# Recognition of bacterial HU by a three-helix minibinder

The starting design is a 69-residue minibinder that lies against a largely hydrophobic surface of the bacterial DNA-binding protein HU.

Target sequence: MNKQEFVNAIASESGLSKTDSEKALNATTEAIKNALAKGESVQLIGFGTFSISKRAARTGRNPQTGKEIQIAAKNVAKFKPGKALDEAVN

Starting binder: SSRESRESRRLRAQALLLLFTAREIDGGKSPRIARRIGRAMATLSRDDPTREEIREAAREALRIMAEMS

Predicted starting complex, target first:
Amino acid sequence: MNKQEFVNAIASESGLSKTDSEKALNATTEAIKNALAKGESVQLIGFGTFSISKRAARTGRNPQTGKEIQIAAKNVAKFKPGKALDEAVN
Amino acid sequence: SSRESRESRRLRAQALLLLFTAREIDGGKSPRIARRIGRAMATLSRDDPTREEIREAAREALRIMAEMS
């Protein structure tokens, strides 16, 4: 199913027009991305939780030179499936 | 059955939402991730994917999200 087919399915399930369904899908994925960019989580009951995990800054070693380097802290996106979704895939 | 159809449709929709969200987060930066997303979406785009094919695509969507973290 491509994006357009998914939009059609949303319209069929919701009763919204295809145009409004596409706006809703685009807004949903953008809202999740923007919340994660702010360090916020998005909990969708019955589905799962999108969150940010912080990988701490650390010292490492350049394998080419042997010199110590600083490895910057990094935010990484995570998704934790809720119980219902986890059971559905197993 | 009508109940089984609703369950399969829900899982298919959840997998697609994960894949669209993963694609948005990735932003086209990883060709490997993009190809995996595309293959999983292709499975879900078949006219009559089996229940197991839908489950496998959903598991792959979850793996993609985990690898991006």
């Amino acid at each position: 199913m491509n994006k357009q087919e998914f939009v059609n399915a949303i319209a069929s399930e919701s009763g919204l027009s295809k145009t409004d369904s596409e706006k809703a899908l685009n807004a949903t994925t953008e809202a999740i991305k923007n919340a994660l960019a702010k360090g916020e989580s998005v909990q969708l009951i019955g589905f799962g939780t999108f969150s940010i995990s912080k990988r701490a800054a650390r010292t490492g070693r350049n394998p080419q030179t042997g010199k110590e380097i600083q490895i910057a802290a990094k935010n990484v996106a995570k998704f934790k499936p809720g119980k219902a979704l986890d059971e559905a895939v197993n | 059955s009508s109940r089984e159809s609703r369950e399969s449709r829900r899982l298919r929709a959840q997998a697609l939402l994960l894949l669209f969200t993963a694609r948005e987060i990735d932003g086209g930066k990883s060709p490997r991730i993009a190809r995996r997303i595309g293959r999983a979406m292709a499975t879900l785009s078949r006219d009559d994917p089996t229940r197991e094919e839908i489950r496998e695509a959903a598991r792959e969507a979850l793996r993609i999200m985990a690898e991006m973290s």

Binder helix 1 runs across the target, setting Leu16 and Phe20 against target Phe6, and Leu18 among target Phe47, Phe50 and Phe79. Helix 2 meets the target's N-terminus. Helix 3 reaches the target's strands and C-terminal helix, with Leu62 and Met65 both touching target Phe79.

All structures here are predictions, and every statement about binding rests on calculation, not experiment. Each candidate is made from the best design so far, called the parent sequence, and is compared with it. Edits always refer to the binder.

## F20E/M41E

With F20E/M41E, computed binding goes down sharply. In the parent sequence, Phe20 on helix 1 rests against target Lys3, Phe6 and Leu25, while Met41 on helix 2 shares a backbone hydrogen bond with target Met1. The candidate puts negative charge at both sites and cannot be placed reliably on HU. This pair alone does not show which edit is responsible.

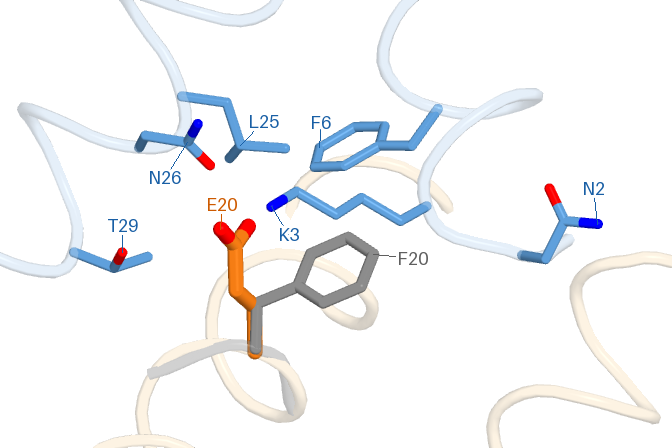
F20E overlaid on the parent pose near target Lys3, Phe6 and Leu25, with the old side chain gray, the new one orange and target residues blue. These views use one predicted model apiece and draw its polar contacts as dashes; a bond that most other predictions lack is treated as absent in the text.

## S69Q

S69Q ranks about the same, and the parent sequence is kept. The binder's terminal Ser69 touches target Val76 and Lys78; glutamine retains only Val76. The Lys78 contact therefore seems to contribute little here.

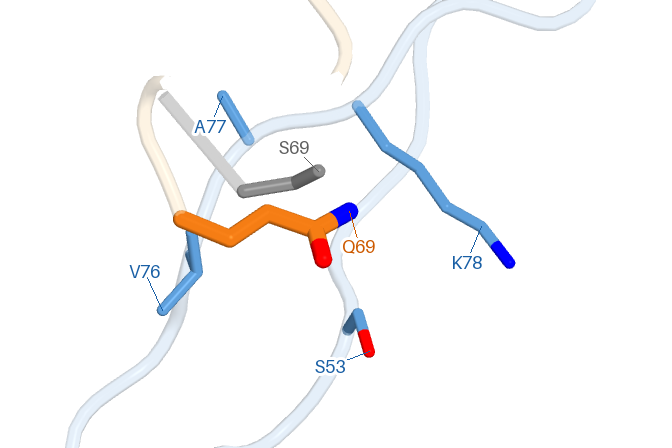
S69Q beside target Val76, Ala77 and Lys78.

## L17F/E24W

The calculation disfavors L17F/E24W. On helix 1, Leu17 originally meets target Phe47, and Glu24 forms a salt bridge with target Lys33, although it also lies near the like-charged target Glu30. The candidate has no dependable pose. Crowding by the new rings or loss of the charge pair could be responsible.

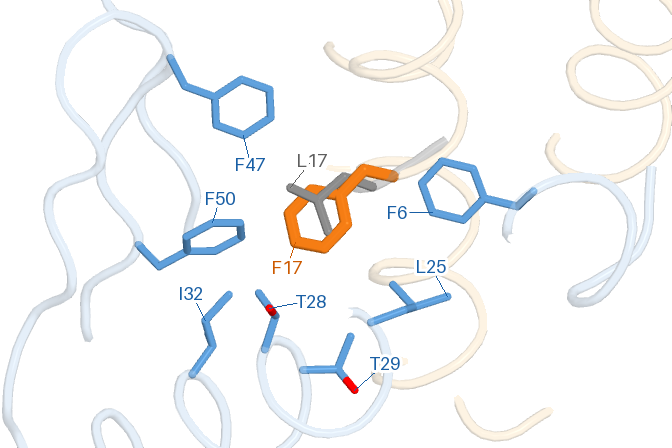
L17F among target Phe6, Leu25, Ile32 and Phe47.

## L11M

L11M ranks worse. Leu11, early in binder helix 1, sits against target Ala88, and with methionine the binder's placement becomes uncertain. Both side chains are hydrophobic, which suggests that leucine's compact, branched shape suits this site better than a longer, flexible chain.

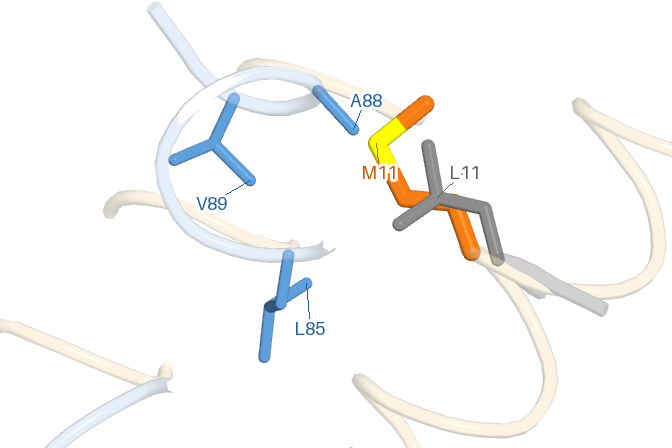
L11M near target Leu85, Ala88 and Val89.

## L17P/S69D

Computed binding falls steeply for L17P/S69D. The contacts of binder Leu17 with target Phe47, and of binder Ser69 with target Val76 and Lys78, give way to an unreliable model. Proline lacks the backbone amide hydrogen needed in mid-helix and is the likelier culprit, though the aspartate's effect is not separated.

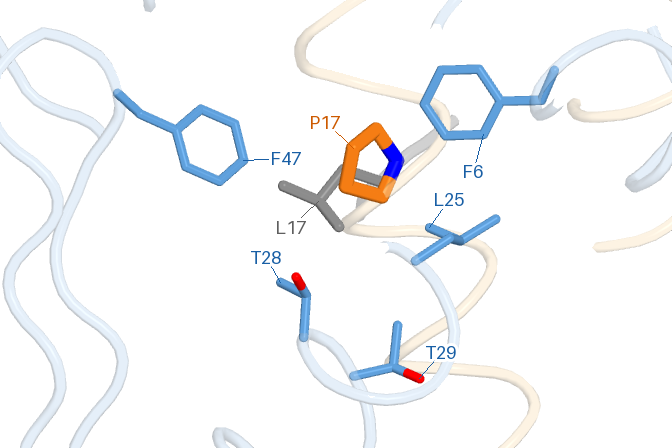
L17P superposed on the parent pose, with target Phe6, Leu25 and Phe47.

## F20E/M65W

F20E/M65W ranks far better and becomes the parent sequence. On helix 3, Met65 touches target Phe50 and Phe79; tryptophan keeps these partners and extends to Ala77 and Lys78. Binder Glu20 stays against target Lys3 and Phe6 but gives up Leu25. Elsewhere, binder Arg10 gains a hydrogen bond to the target Gly46 backbone, while binder Gln14 leaves target Leu85 and binder Ser45 loses its bond to the target Asn2 backbone.

The broad indole plausibly covers the target's strands more fully, but neither edit is tested alone. F20E has now appeared in both a loss and a gain, showing how hard it is to judge an edit from a pair.

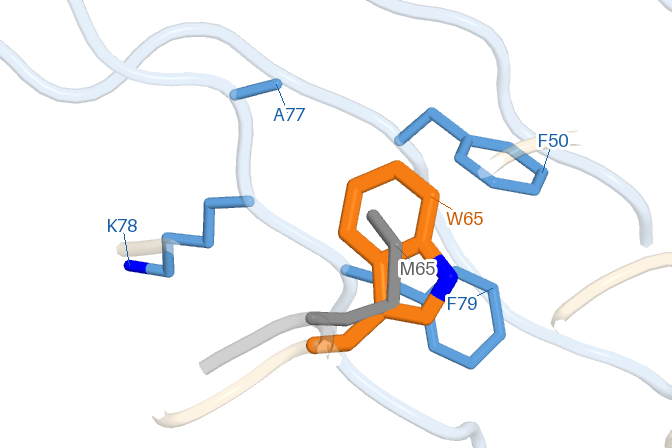
M65W against target Phe50, Ala77, Lys78 and Phe79.

## E24F/S45A

For E24F/S45A, computed binding goes down. Binder Phe24 touches target Thr29 and Lys33 but cannot form glutamate's salt bridge. On helix 2, Ala45 still meets target Met1 but lacks serine's hydrogen bonds to that residue's backbone and to target Glu5. The salt bridge from binder Arg9 to target Glu13 also disappears. New packing, including binder Glu20 against target Leu25, apparently does not repay these polar losses.

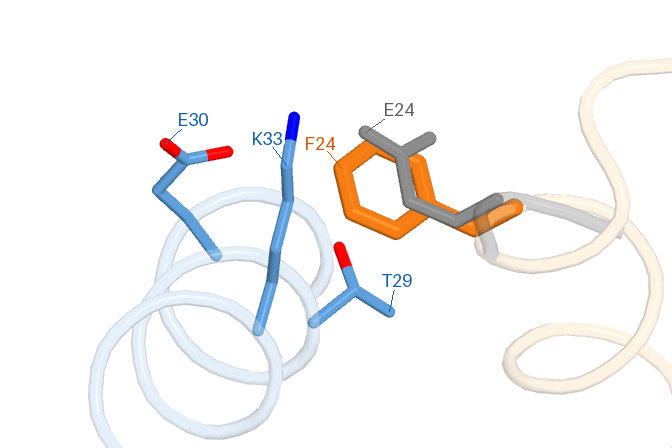
E24F beside target Thr29, Glu30 and Lys33.

## L17H

L17H is strongly disfavored by the calculation. Binder Leu17 lies against target Phe6 and Phe47 in the parent sequence. The candidate adopts a different pose, in which His17 hydrogen-bonds to the backbone of target Thr59. A polar imidazole seems poorly suited to the original aromatic patch, and every candidate that replaces this leucine has ranked worse.

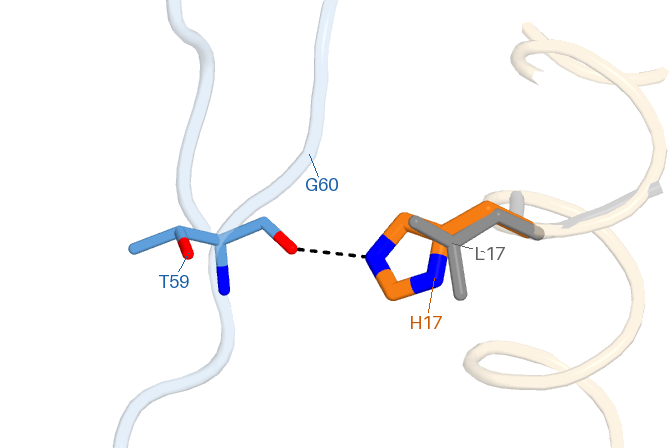
L17H near target Thr59 and Gly60, with the old binder laid onto the new pose.

## M41E

On its own, M41E ranks far worse. Binder Met41 now nestles against target Met1, whereas the glutamate variant yields no trustworthy complex. A charge is probably costly at this nonpolar contact, which may also account for the earlier result with F20E/M41E.

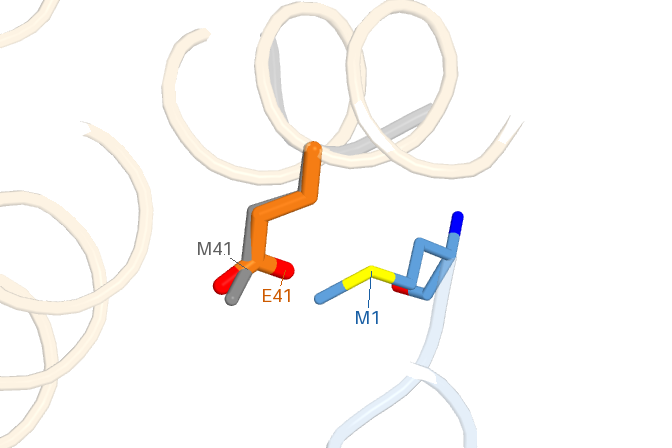
M41E overlaid on the parent pose beside target Met1.

## L62F/W65L

L62F/W65L sends computed binding far down. On helix 3, Leu62 fits among target Phe79, Pro81 and Val89, and Trp65 covers the neighboring strands. No convincing arrangement emerges for the candidate. Enlarging one side chain may crowd its site, while shrinking the other may leave hydrophobic surface uncovered.

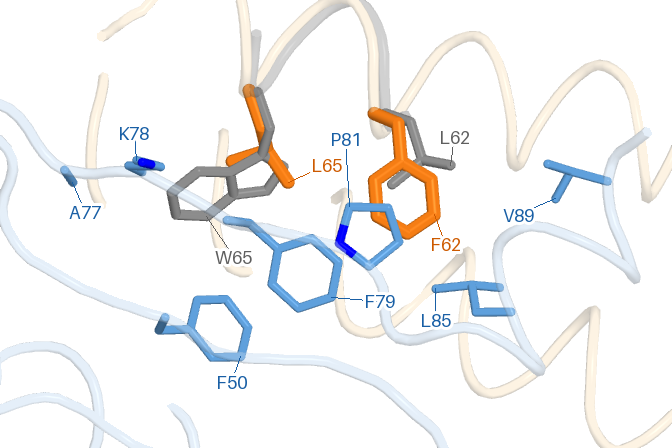
L62F/W65L placed on the parent pose, with target Phe50, Phe79, Pro81 and Val89.

## M68F/S69K

The calculation heavily disfavors M68F/S69K. Binder Met68 and Ser69 only graze the target strand around Val76 and Ala77, and neither replacement holds a lasting contact. The bond from binder Arg10 to target Gly46 is lost too. Such light contacts at the edited sites do not explain so large a drop.

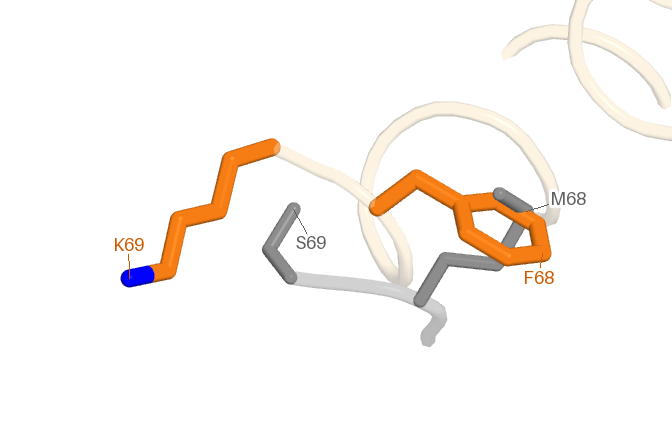
M68F/S69K with the old binder laid onto the new pose and no target residue near enough to draw.

## R59L/S69I

R59L/S69I ranks far below the parent sequence. Arg59 on helix 3 lies along target Val89 and donates a hydrogen bond to its backbone, while binder Ser69 is at the fringe of the interface. The candidate's position on HU is unresolved. Leucine's side chain cannot supply that bond, a plausible cause, although the isoleucine may contribute.

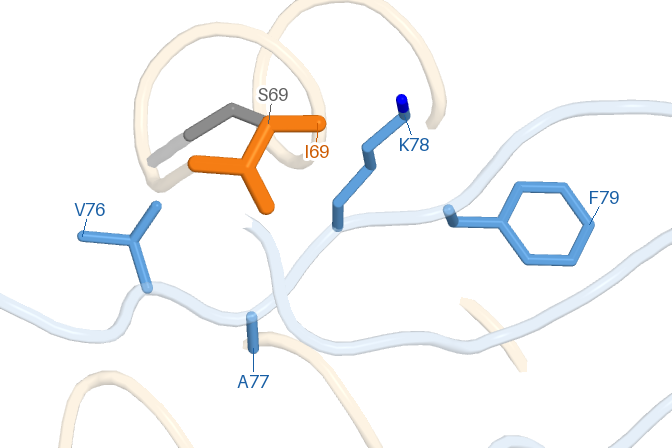
S69I superposed on the parent pose near target Val76, Ala77 and Lys78.

## A13Y/E20D

Computed binding drops markedly with A13Y/E20D. On helix 1, Ala13 just brushes target Phe6, and tyrosine reaches target Ala9 and Glu13 instead. Shortening binder Glu20 to aspartate keeps target Phe6 but loses Lys3, and binder Arg10 no longer bonds to target Gly46. The ring may be too bulky, the aspartate too short, or both.

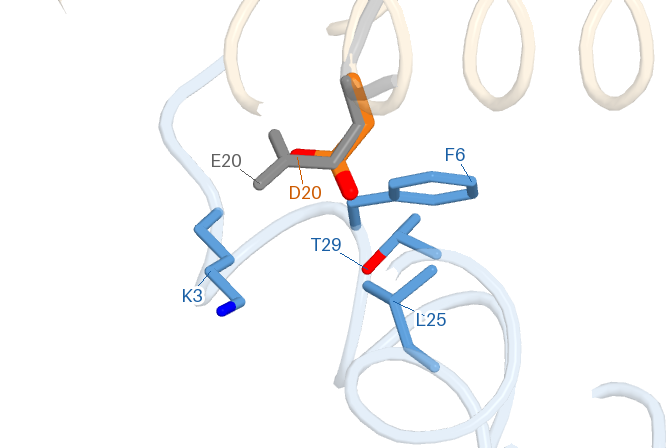
E20D among target Lys3, Phe6, Leu25 and Thr29.

## A13L

Computed binding goes up with A13L, which is carried into the parent sequence. In place of alanine's glancing contact with target Phe6, leucine lies against target Ala9 and Glu13, and binder Arg9 adds packing against that glutamate. Leucine favors helices and probably fills space that alanine leaves open. Tyrosine reaches the same partners, so its different outcome may reflect its shape or the accompanying E20D.

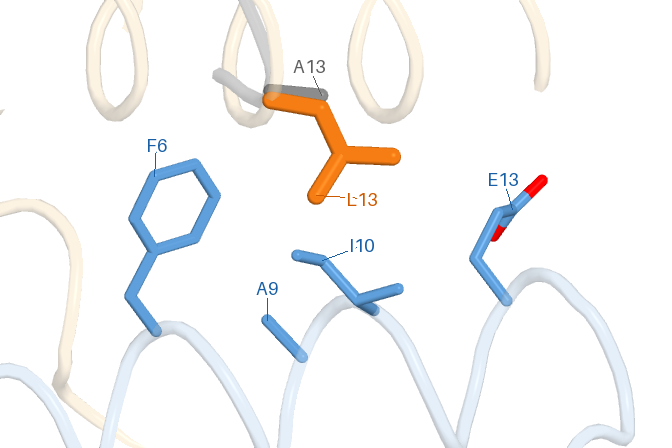
A13L beside target Phe6, Ala9, Ile10 and Glu13.

## L18W/R55G

L18W/R55G ranks much worse. Binder Leu18 sits among target Phe47, Phe50 and Phe79, whereas binder Arg55 only skims target Ala88 and Val89. The variant cannot be positioned with confidence. Tryptophan may overfill the aromatic cluster, and glycine may loosen helix 3.

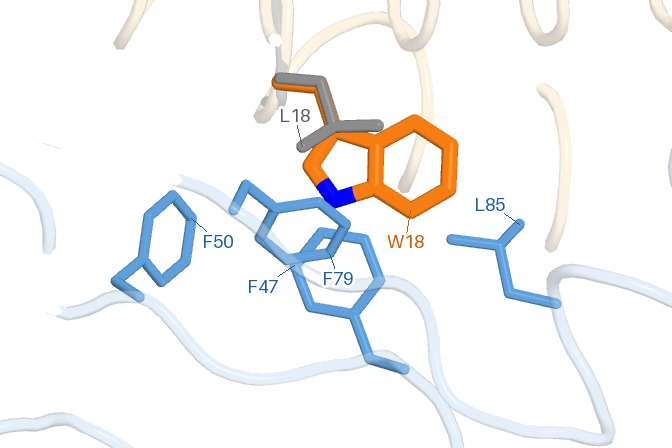
L18W overlaid on the parent pose among target Phe47, Phe50, Phe79 and Leu85.

## I25E/L62F

I25E/L62F is sharply disfavored by the calculation. Ile25 on helix 1 normally touches target Ala77, and binder Leu62 meets target Phe79, Pro81 and Val89; no credible pose survives the edits. Both candidates containing L62F fare badly, which casts suspicion on the larger ring, but a charge facing target Ala77 could be damaging by itself.

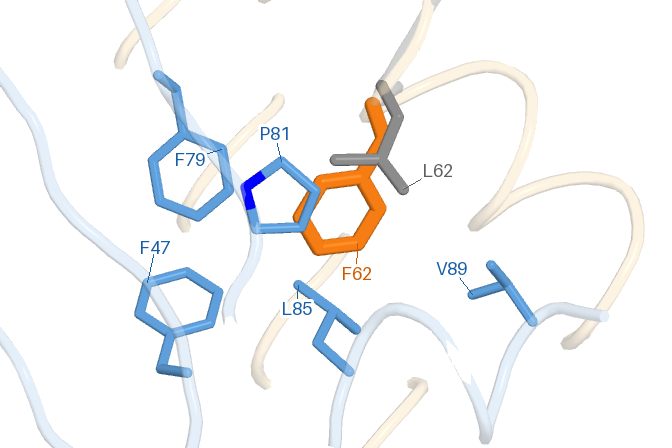
L62F placed on the parent pose near target Phe79, Pro81 and Val89.

## A58G

A58G leaves computed binding essentially unchanged and is not retained. At this helix 3 position, alanine and glycine alike make only marginal contact with target Val89. Binder Arg55 gains a hydrogen bond to the target Ala88 backbone while binder Leu62 loses touch with target Val89, changes that may offset each other.

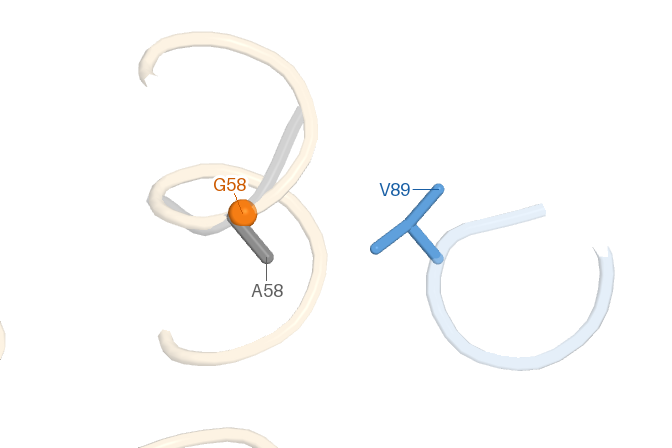
A58G next to target Val89.

## The final design: A13L/F20E/M65W

The best design overall carries A13L/F20E/M65W. It ranks far better than the starting design, and its interface is predicted with confidence.

Final binder: SSRESRESRRLRLQALLLLETAREIDGGKSPRIARRIGRAMATLSRDDPTREEIREAAREALRIWAEMS

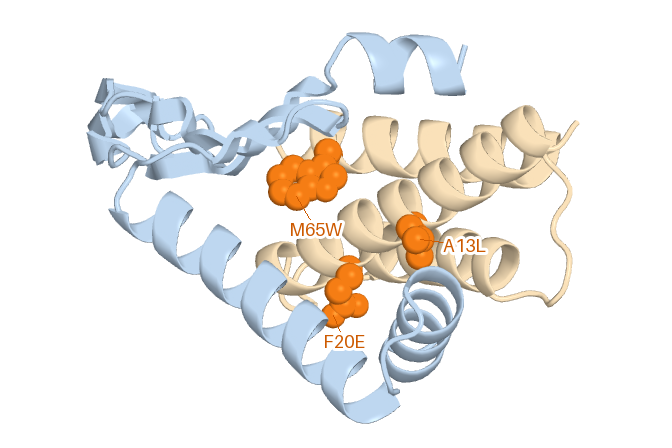
The final complex, with the target pale blue, the binder pale orange and the side chains of A13L/F20E/M65W as orange spheres.

## What HU wants from a binder

The predictions favor medium-sized aliphatic side chains against the target's phenylalanines. Binder Leu16, Leu17, Leu18 and Leu62 together cover target Phe6, Phe47, Phe50 and Phe79. Around them, binder Leu11, Ile25 and Met41 make nonpolar contacts with target Ala88, Ala77 and Met1, respectively. Extra bulk is favored at binder position 13, where leucine reaches target Ala9 and Glu13. It also appears welcome at position 65, where tryptophan spans the strands, although that gain comes jointly with Glu20.

The favored design also keeps a set of polar links. Binder Arg9 and Glu24 form salt bridges with target Glu13 and Lys33, binder Arg10 and Gln14 hydrogen-bond to the target Gly46 backbone, and binder Arg59 does the same at target Val89.

The clearest things to avoid, judged by single edits in the calculation, are histidine at binder position 17, glutamate at 41 and methionine at 11. Paired edits argue more tentatively against proline within helix 1, large rings at 18 or 62, charge at 25, and nonpolar replacements at 24, 45 or 59. No candidate that alters the binder's last two residues improves predicted binding.